Engineer: The site centers on a helical aspartate of the target, with other acidic residues to one side and leucines and aromatics to the other. The target is a HicB family antitoxin from a type II toxin-antitoxin system of Ligilactobacillus salivarius, possibly just one domain of it. The binder is a nanobody, and numbering runs sequentially along each chain.

Target sequence: MNKLLRYKDYLGTVEYSLNDKVFFGEVLGIKSLLSYQGNTIEELEEDFKETVEDYLELCNRKKWDPEKTVLCQKGLMPKF

Starting nanobody: QVQLQESGGGLVQAGGSLRLSCAASGHLSSSWIMGWFRQAPGKEREFVGAISLFGGTTSYADSVKDRFTISRDNAKNTVYLEMNNLKPEDTAVYYCAAYIAVDGDPSSESNYDYWGQGTQVTVSS

Co-folded model of the target and the binder:
Amino acid sequence: MNKLLRYKDYLGTVEYSLNDKVFFGEVLGIKSLLSYQGNTIEELEEDFKETVEDYLELCNRKKWDPEKTVLCQKGLMPKF
Amino acid sequence: QVQLQESGGGLVQAGGSLRLSCAASGHLSSSWIMGWFRQAPGKEREFVGAISLFGGTTSYADSVKDRFTISRDNAKNTVYLEMNNLKPEDTAVYYCAAYIAVDGDPSSESNYDYWGQGTQVTVSS
């Protein structure tokens, strides 16, 4: 549980790059490869939340039904 | 909603330099690709270069490689196109464009969801 970020109905990974000395991750359960990064965990969390908001805004603009991360997690169902 | 606004276009002599800016109307997360395209009169719009806001990786069309540089500000809401050693064939309307995703071919204009209005660059001999 403590290895994933959560914001709204989305989960994201948390990883650290030794070569680049930066935290990074990607949003799970959507076709688009949405990545985020930060020099601290706090910056990483903020970038993750902004990434989810940007994705939702794009979907709203395009009138797409947003893909949901939580369909891959038992007991967590996205609201449509 | 993200809106893009180019600035910095104008008239410049061959061999000169010019710096274009593309300002986004909101804060952009690291998941964005920002690209530059250009269209000369009577020609199709062509790729100039792009930058990933994830890690800052850049790519360029062969015709501008070594002369043009793409960079971004610390707030990640403005991207720059620095054009050096300009030639008359660089005369065009320059467009800023963007899309959300780290994958995909940044040289393919069909991947870009947001476009600016364009700024004219004219290089005189």

How do the two fit together?

Analyst: Every structure and outcome here is a computed prediction, untested by experiment. That aspartate is the target's Asp54. The nanobody's CDR1 lies along the helical stretch bearing Asp47, Glu50, Thr51 and Asp54. CDR2 rests against the target's strands, while CDR3 reaches from Leu33 in a target loop to the helical Leu58, Arg61 and Lys62.

Engineer: What does I100K do in CDR3?

Analyst: The predicted effect is strongly negative. The binder's Ile100 rests against the target's Asp54 and Leu58, whereas the lysine variant has no reliable placement. A positive charge might seem to suit Asp54, but it probably lands in too hydrophobic a spot.

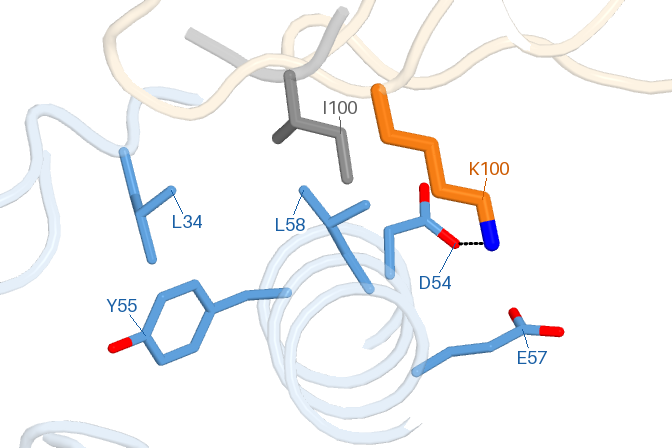
I100K is shown near the target's Leu34, Asp54, Tyr55 and Leu58, with the old side chain gray, the new one orange and target residues blue. These views use one predicted model apiece and draw its polar contacts as dashes; the description keeps to bonds found in a majority of the models.

Engineer: What about S29K, in CDR1?

Analyst: It is computed to be unfavorable. The binder's Ser29 sits against the target's Glu50 and Thr51 and hydrogen bonds to Thr51 and Asp54. With lysine the binding mode becomes uncertain, perhaps because a long side chain lacks room, despite the acids nearby.

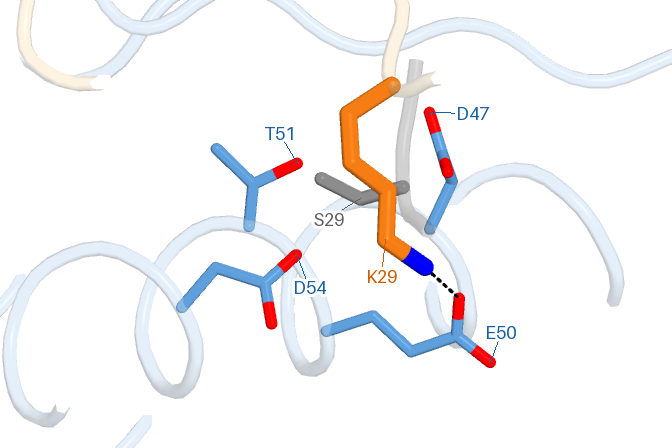
S29K is shown beside the target's Asp47, Glu50, Thr51 and Asp54.

Engineer: How does S31W fare in the same loop?

Analyst: The modelled interface deteriorates. The binder's Ser31 only grazes the target's Leu34, Ser35 and Thr51, which could suggest a gap to fill. Yet tryptophan leaves the complex poorly defined, so any gap is probably too small for an indole ring.

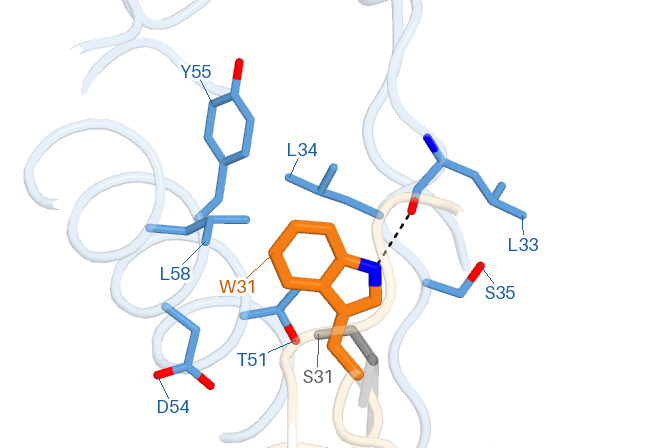
S31W is shown with the target's Leu34, Ser35 and Thr51 among its neighbors.

Engineer: And S30V, next door?

Analyst: That mutation is expected to reduce affinity. The binder's Ser30 hydrogen bonds to the target's Asp47 through both backbone and side chain. Valine has no hydroxyl to offer the carboxylate, which may be why the variant finds no dependable position.

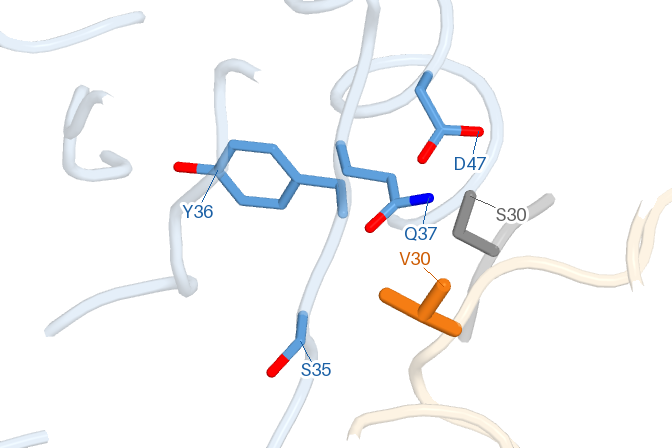
S30V is shown near the target's Ser35, Tyr36, Gln37 and Asp47.

Engineer: What happens in CDR2 with F54N?

Analyst: The predicted effect is negative. The binder's Phe54 lies across the target's Phe24, Ser35, Tyr36 and Gln37. Asparagine is smaller and polar, and the docking becomes doubtful, presumably because it cannot cover this strand surface as the ring does.

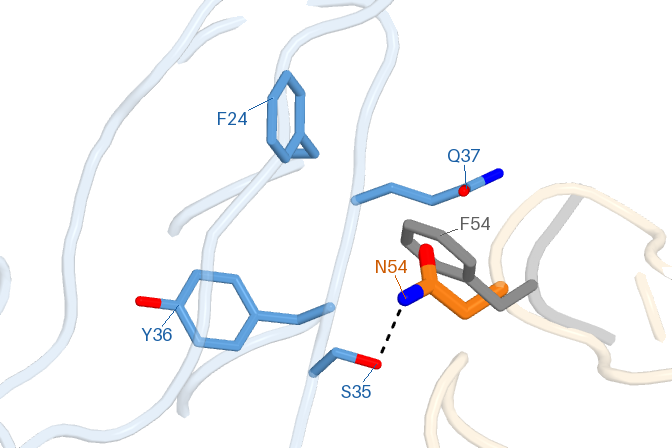
F54N is shown against the target's Phe24, Ser35, Tyr36 and Gln37.

Engineer: How does S29T compare with the parent?

Analyst: It is computed to be unfavorable. Threonine keeps the hydroxyl that serine uses at the target's Thr51 and Asp54, yet no clear arrangement emerges. Even an added methyl group may crowd the helix or constrain the loop.

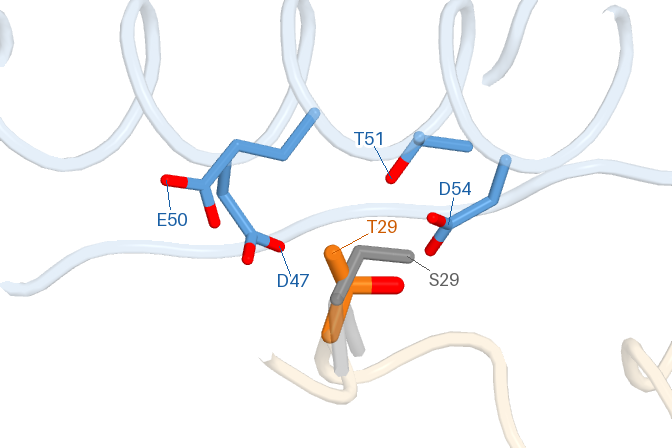
S29T is shown beside the target's Asp47, Glu50, Thr51 and Asp54.

Engineer: What comes of L28Q in CDR1?

Analyst: The predicted effect is neutral, so the parent stays. The binder's Leu28 only brushes the target's Asp54, and glutamine brushes Glu50 instead. The binder's Ser30 gains contact with the target's Gln37, without evident benefit. Hydrophobicity seems unimportant at position 28.

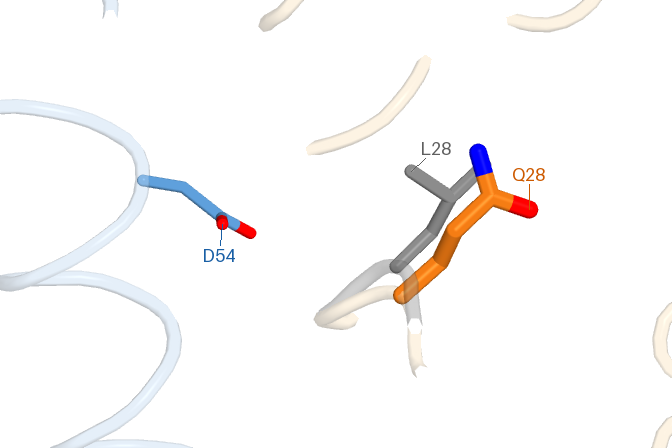
L28Q is shown near the target's Asp54.

Engineer: What about F54R in CDR2?

Analyst: The modelled interface deteriorates, and the nanobody's placement is unresolved. Arginine has size and a flat end that can stack, but it is flexible and charged. Together with the asparagine result, this suggests that the patch around the target's Phe24 and Tyr36 prefers a nonpolar ring.

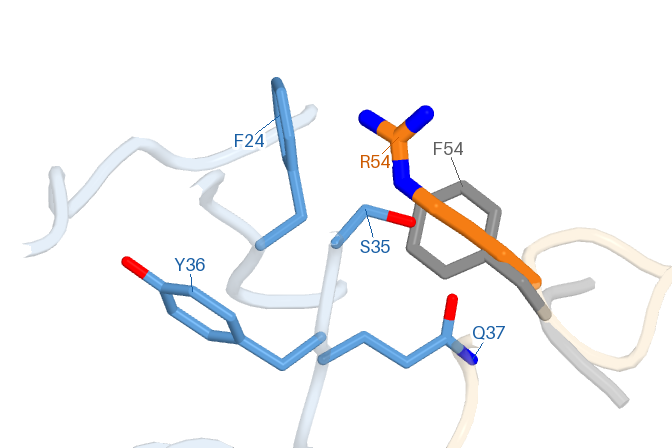
F54R is shown against the target's Phe24, Ser35, Tyr36 and Gln37.

Engineer: Back in CDR3, what does I100L do?

Analyst: It is expected to enhance affinity greatly, and this variant becomes the parent. Leucine keeps isoleucine's contacts with the target's Asp54 and Leu58 and also reaches Leu34 and Tyr55. The two side chains are isomers, so shape is the likely reason: branching farther from the backbone seems to fit this hydrophobic recess better.

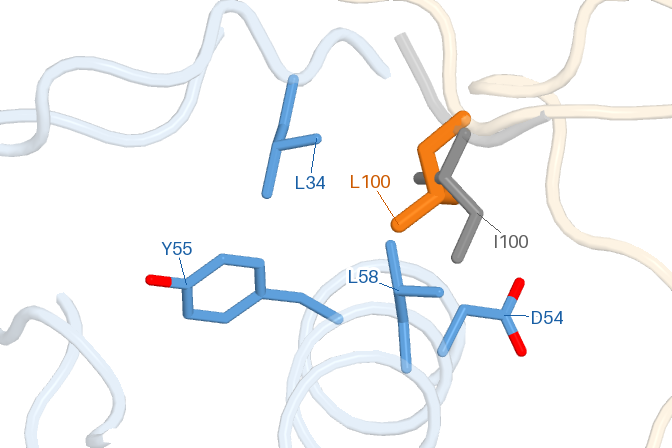
I100L is shown among the target's Leu34, Asp54, Tyr55 and Leu58.

Engineer: With Leu100 in place, how does W32Y fare in CDR1?

Analyst: It is computed to be unfavorable. The binder's Trp32 both leans on the target's Asp54 and hydrogen bonds to it, while tyrosine keeps only the packing. The binder's Ser29 also loses its bond to Thr51, and its Tyr114 loses contact with Leu58. The indole NH appears to be placed where tyrosine's hydroxyl cannot substitute.

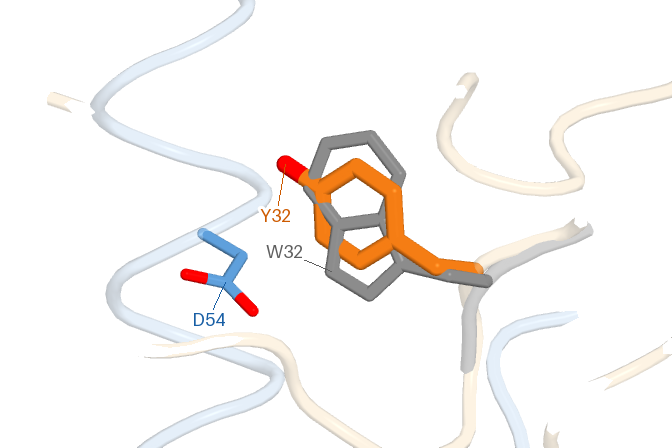
W32Y is shown next to the target's Asp54.

Engineer: And S29P?

Analyst: The modelled interface deteriorates sharply, with no trustworthy orientation left. Proline removes serine's hydroxyl, lacks a backbone NH and restricts the loop's shape. That probably disrupts the backbone hydrogen bond from this position to the target's Asp54.

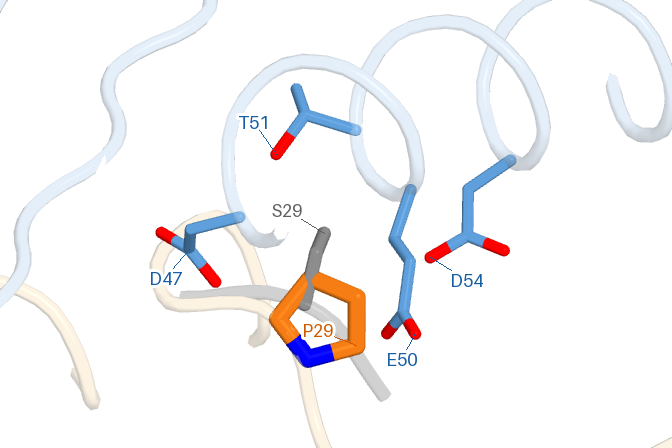
S29P is shown beside the target's Asp47, Glu50, Thr51 and Asp54.

Engineer: What is the result of D103Y in CDR3?

Analyst: The predicted effect is negative. In this parent the binder's Asp103 only skims the target's Leu33, and tyrosine finds no consistent partner. Farther along CDR3, Asp113 stops packing against the target's Lys62, and Tyr114 against Leu58. Those distant losses suggest that the loop shifts.

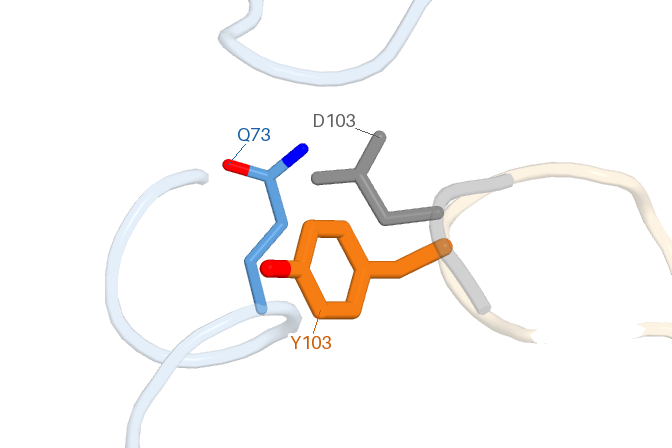
D103Y is shown with the target's Gln73, the old binder superimposed on the new pose.

Engineer: How does S29G turn out?

Analyst: It is computed to be favorable, giving a new parent with S29G/I100L. Glycine gives up serine's side-chain hydrogen bonds and its packing with the target's Glu50 and Thr51, but keeps the backbone bond to Asp54. The binder's Asp103 now settles against the target's Leu33. The contacts alone hardly explain the gain, though glycine may relieve crowding or backbone strain, which would fit the lysine, threonine and proline results.

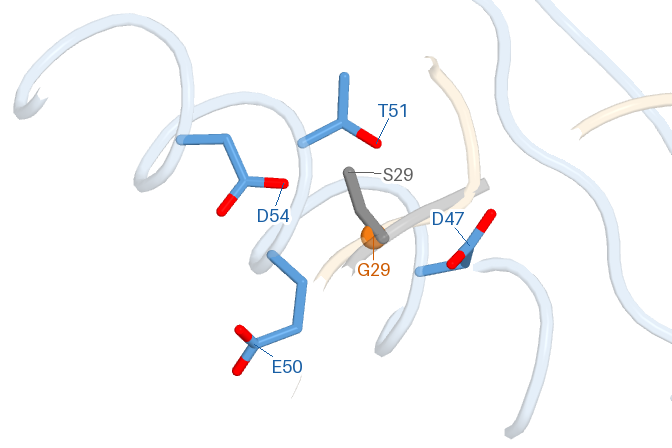
S29G is shown beside the target's Asp47, Glu50, Thr51 and Asp54.

Engineer: What does D103Y do on this parent?

Analyst: It is expected to reduce affinity substantially. Position 103 leaves the target's Leu33 for Trp64. The binder's Val102 loses its packing and backbone hydrogen bond with Leu33, and its Gly29 loses the bond to Asp54. New contacts, from the binder's Ser30 to Tyr36 and Gln37 and from Val102 to the target's Ser32, do not compensate. The ring seems to draw the nanobody out of register.

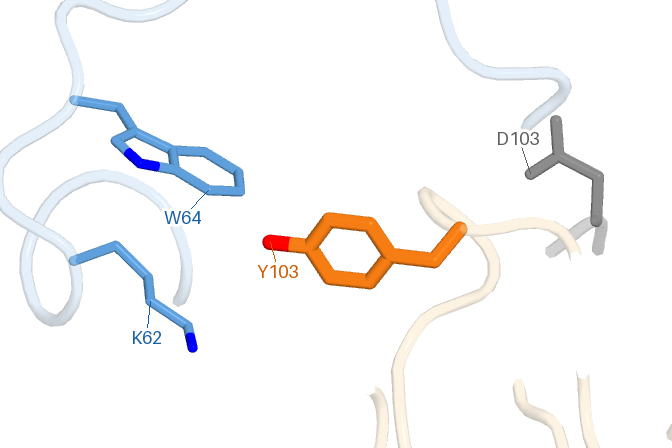
D103Y is shown with the target's Lys62 and Trp64, the old binder superimposed on the new pose.

Engineer: And W32Y, now that Gly29 is present?

Analyst: The predicted effect is strongly negative, and this time the complex has no well-defined geometry. With the hydroxyl at position 29 gone, CDR1 may depend more on the hydrogen bond from its Trp32 to the target's Asp54.

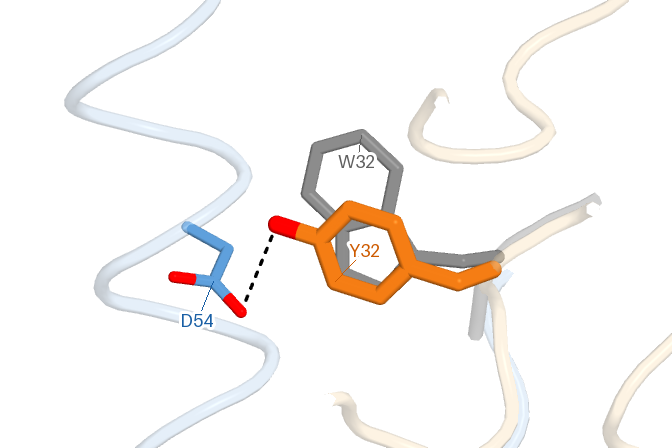
W32Y is shown next to the target's Asp54.

Engineer: What about S31A in CDR1?

Analyst: The modelled interface deteriorates. In the current parent, the binder's Ser31 nestles against the target's Leu34 and Ser35 and hydrogen bonds to the Ser35 backbone. Alanine retains only the Leu34 contact. Taken with the tryptophan result, this points to a small space that rewards a hydroxyl.

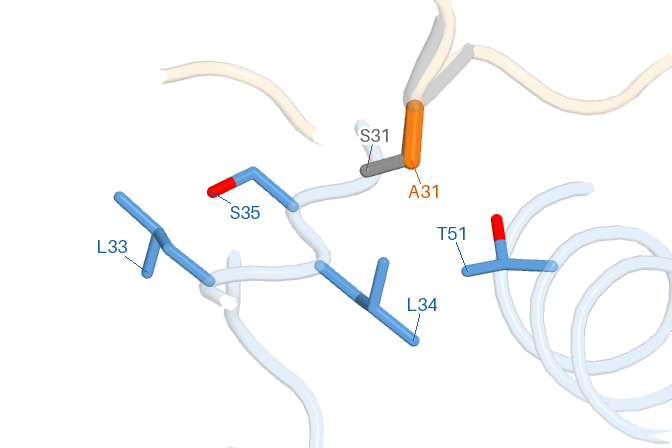
S31A is shown near the target's Leu33, Leu34, Ser35 and Thr51.

Engineer: How does D103L fare in CDR3?

Analyst: It is computed to be highly unfavorable. The binder's Asp103 touches the target's Leu33, so leucine looks like a natural match, yet the variant cannot be placed with confidence. The contacts do not say why. Aspartate may help shape the loop or keep an exposed position solvated, roles that neither leucine nor tyrosine would fill as well.

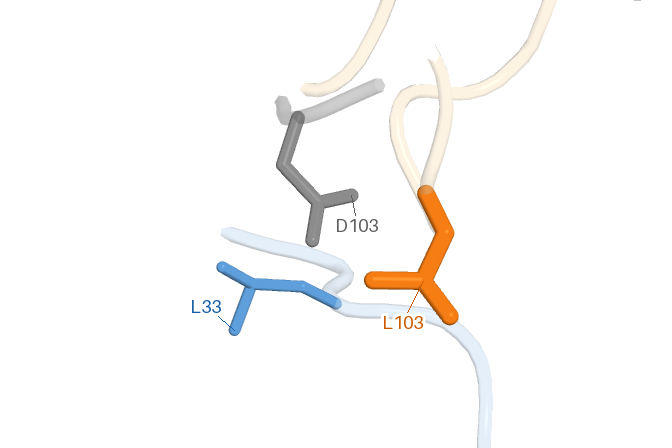
D103L is shown near the target's Leu33, with the variant superimposed on the earlier design's pose.

Engineer: What happens with G29H?

Analyst: A large drop in affinity is expected. The binder's Gly29 meets the target's Asp54 through its backbone alone, and with histidine the fit becomes indeterminate. A ring here probably crowds the helix, consistent with every residue larger than serine tried at this position.

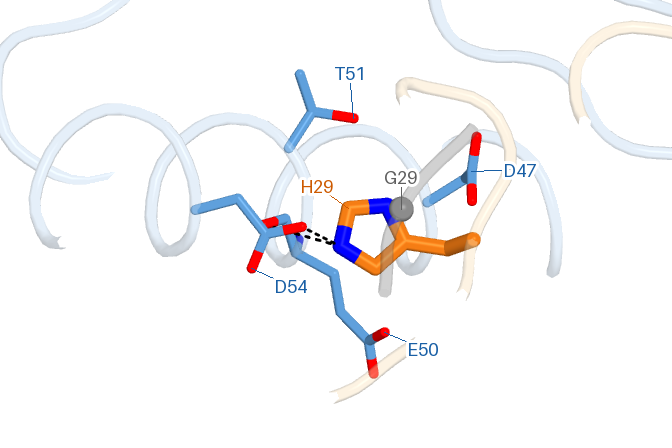
G29H is shown beside the target's Asp47, Glu50, Thr51 and Asp54.

Engineer: And L28I?

Analyst: The modelled interface deteriorates severely. The binder's Leu28 makes only glancing contact with the target's Asp54, and isoleucine makes no lasting contact. The damage spreads along CDR1: Gly29 and Ser30 lose their backbone bonds to the target's Asp54 and Asp47, and Ser31 no longer rests on Leu34. Since glutamine was tolerated on the starting design, isoleucine's branch next to the backbone may be what distorts the loop.

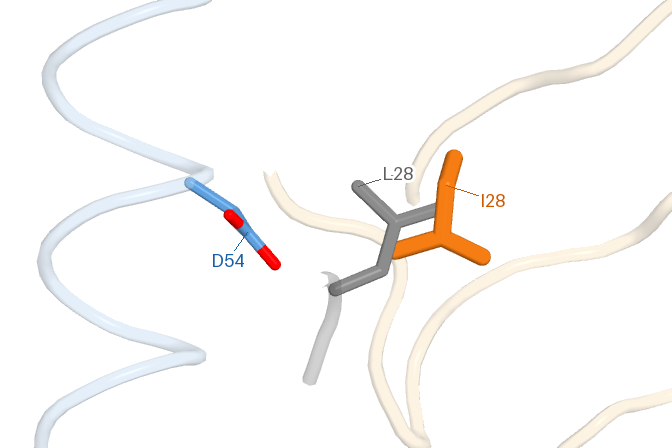
L28I is shown near the target's Asp54.

Engineer: Which design comes out best overall?

Analyst: It is S29G/I100L, computed to be far more favorable than the start, with a moderately confident interface.

Final nanobody: QVQLQESGGGLVQAGGSLRLSCAASGHLGSSWIMGWFRQAPGKEREFVGAISLFGGTTSYADSVKDRFTISRDNAKNTVYLEMNNLKPEDTAVYYCAAYLAVDGDPSSESNYDYWGQGTQVTVSS

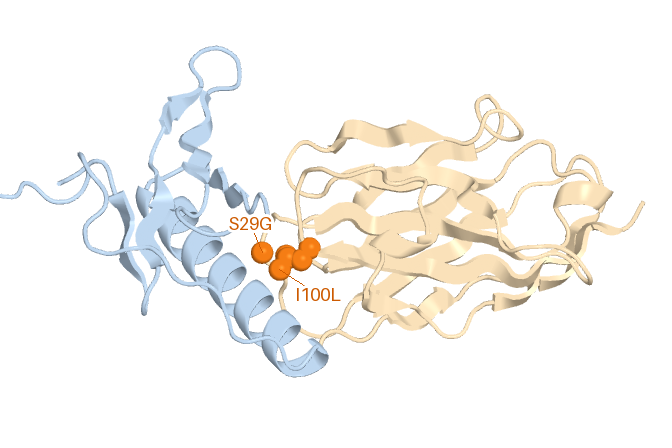
The final complex is shown with the target pale blue, the binder pale orange and the side chains that differ from the start as orange spheres.

Engineer: So what does this target want from a binder?

Analyst: The predictions favor close fit around the target's Asp54. In CDR3, that means leucine at position 100, against the target's Leu34, Asp54, Tyr55 and Leu58. In CDR1, it means glycine at 29 and tryptophan at 32, both hydrogen bonding to Asp54, with serines at 30 and 31 bonding to Asp47 and the Ser35 backbone. CDR2 is best served by phenylalanine at 54, over the target's Phe24 and Tyr36, and the binder's position 103 does best as aspartate.

The model also has the binder's Val102 bonded backbone to backbone with the target's Leu33, its Asp113 in a salt bridge with Lys62, and its Tyr114 against Leu58 and Arg61, although no variant tests those positions.

The predictions disfavor adding lysine at binder positions 29 or 100 just because acids are near. They also argue against anything larger than serine at 29, bulk at 31, loss of the hydroxyl at 30 or 31, asparagine or arginine at 54, and large hydrophobic residues at 103. Even conservative swaps, such as isoleucine at 28 or tyrosine at 32, are expected to cost affinity.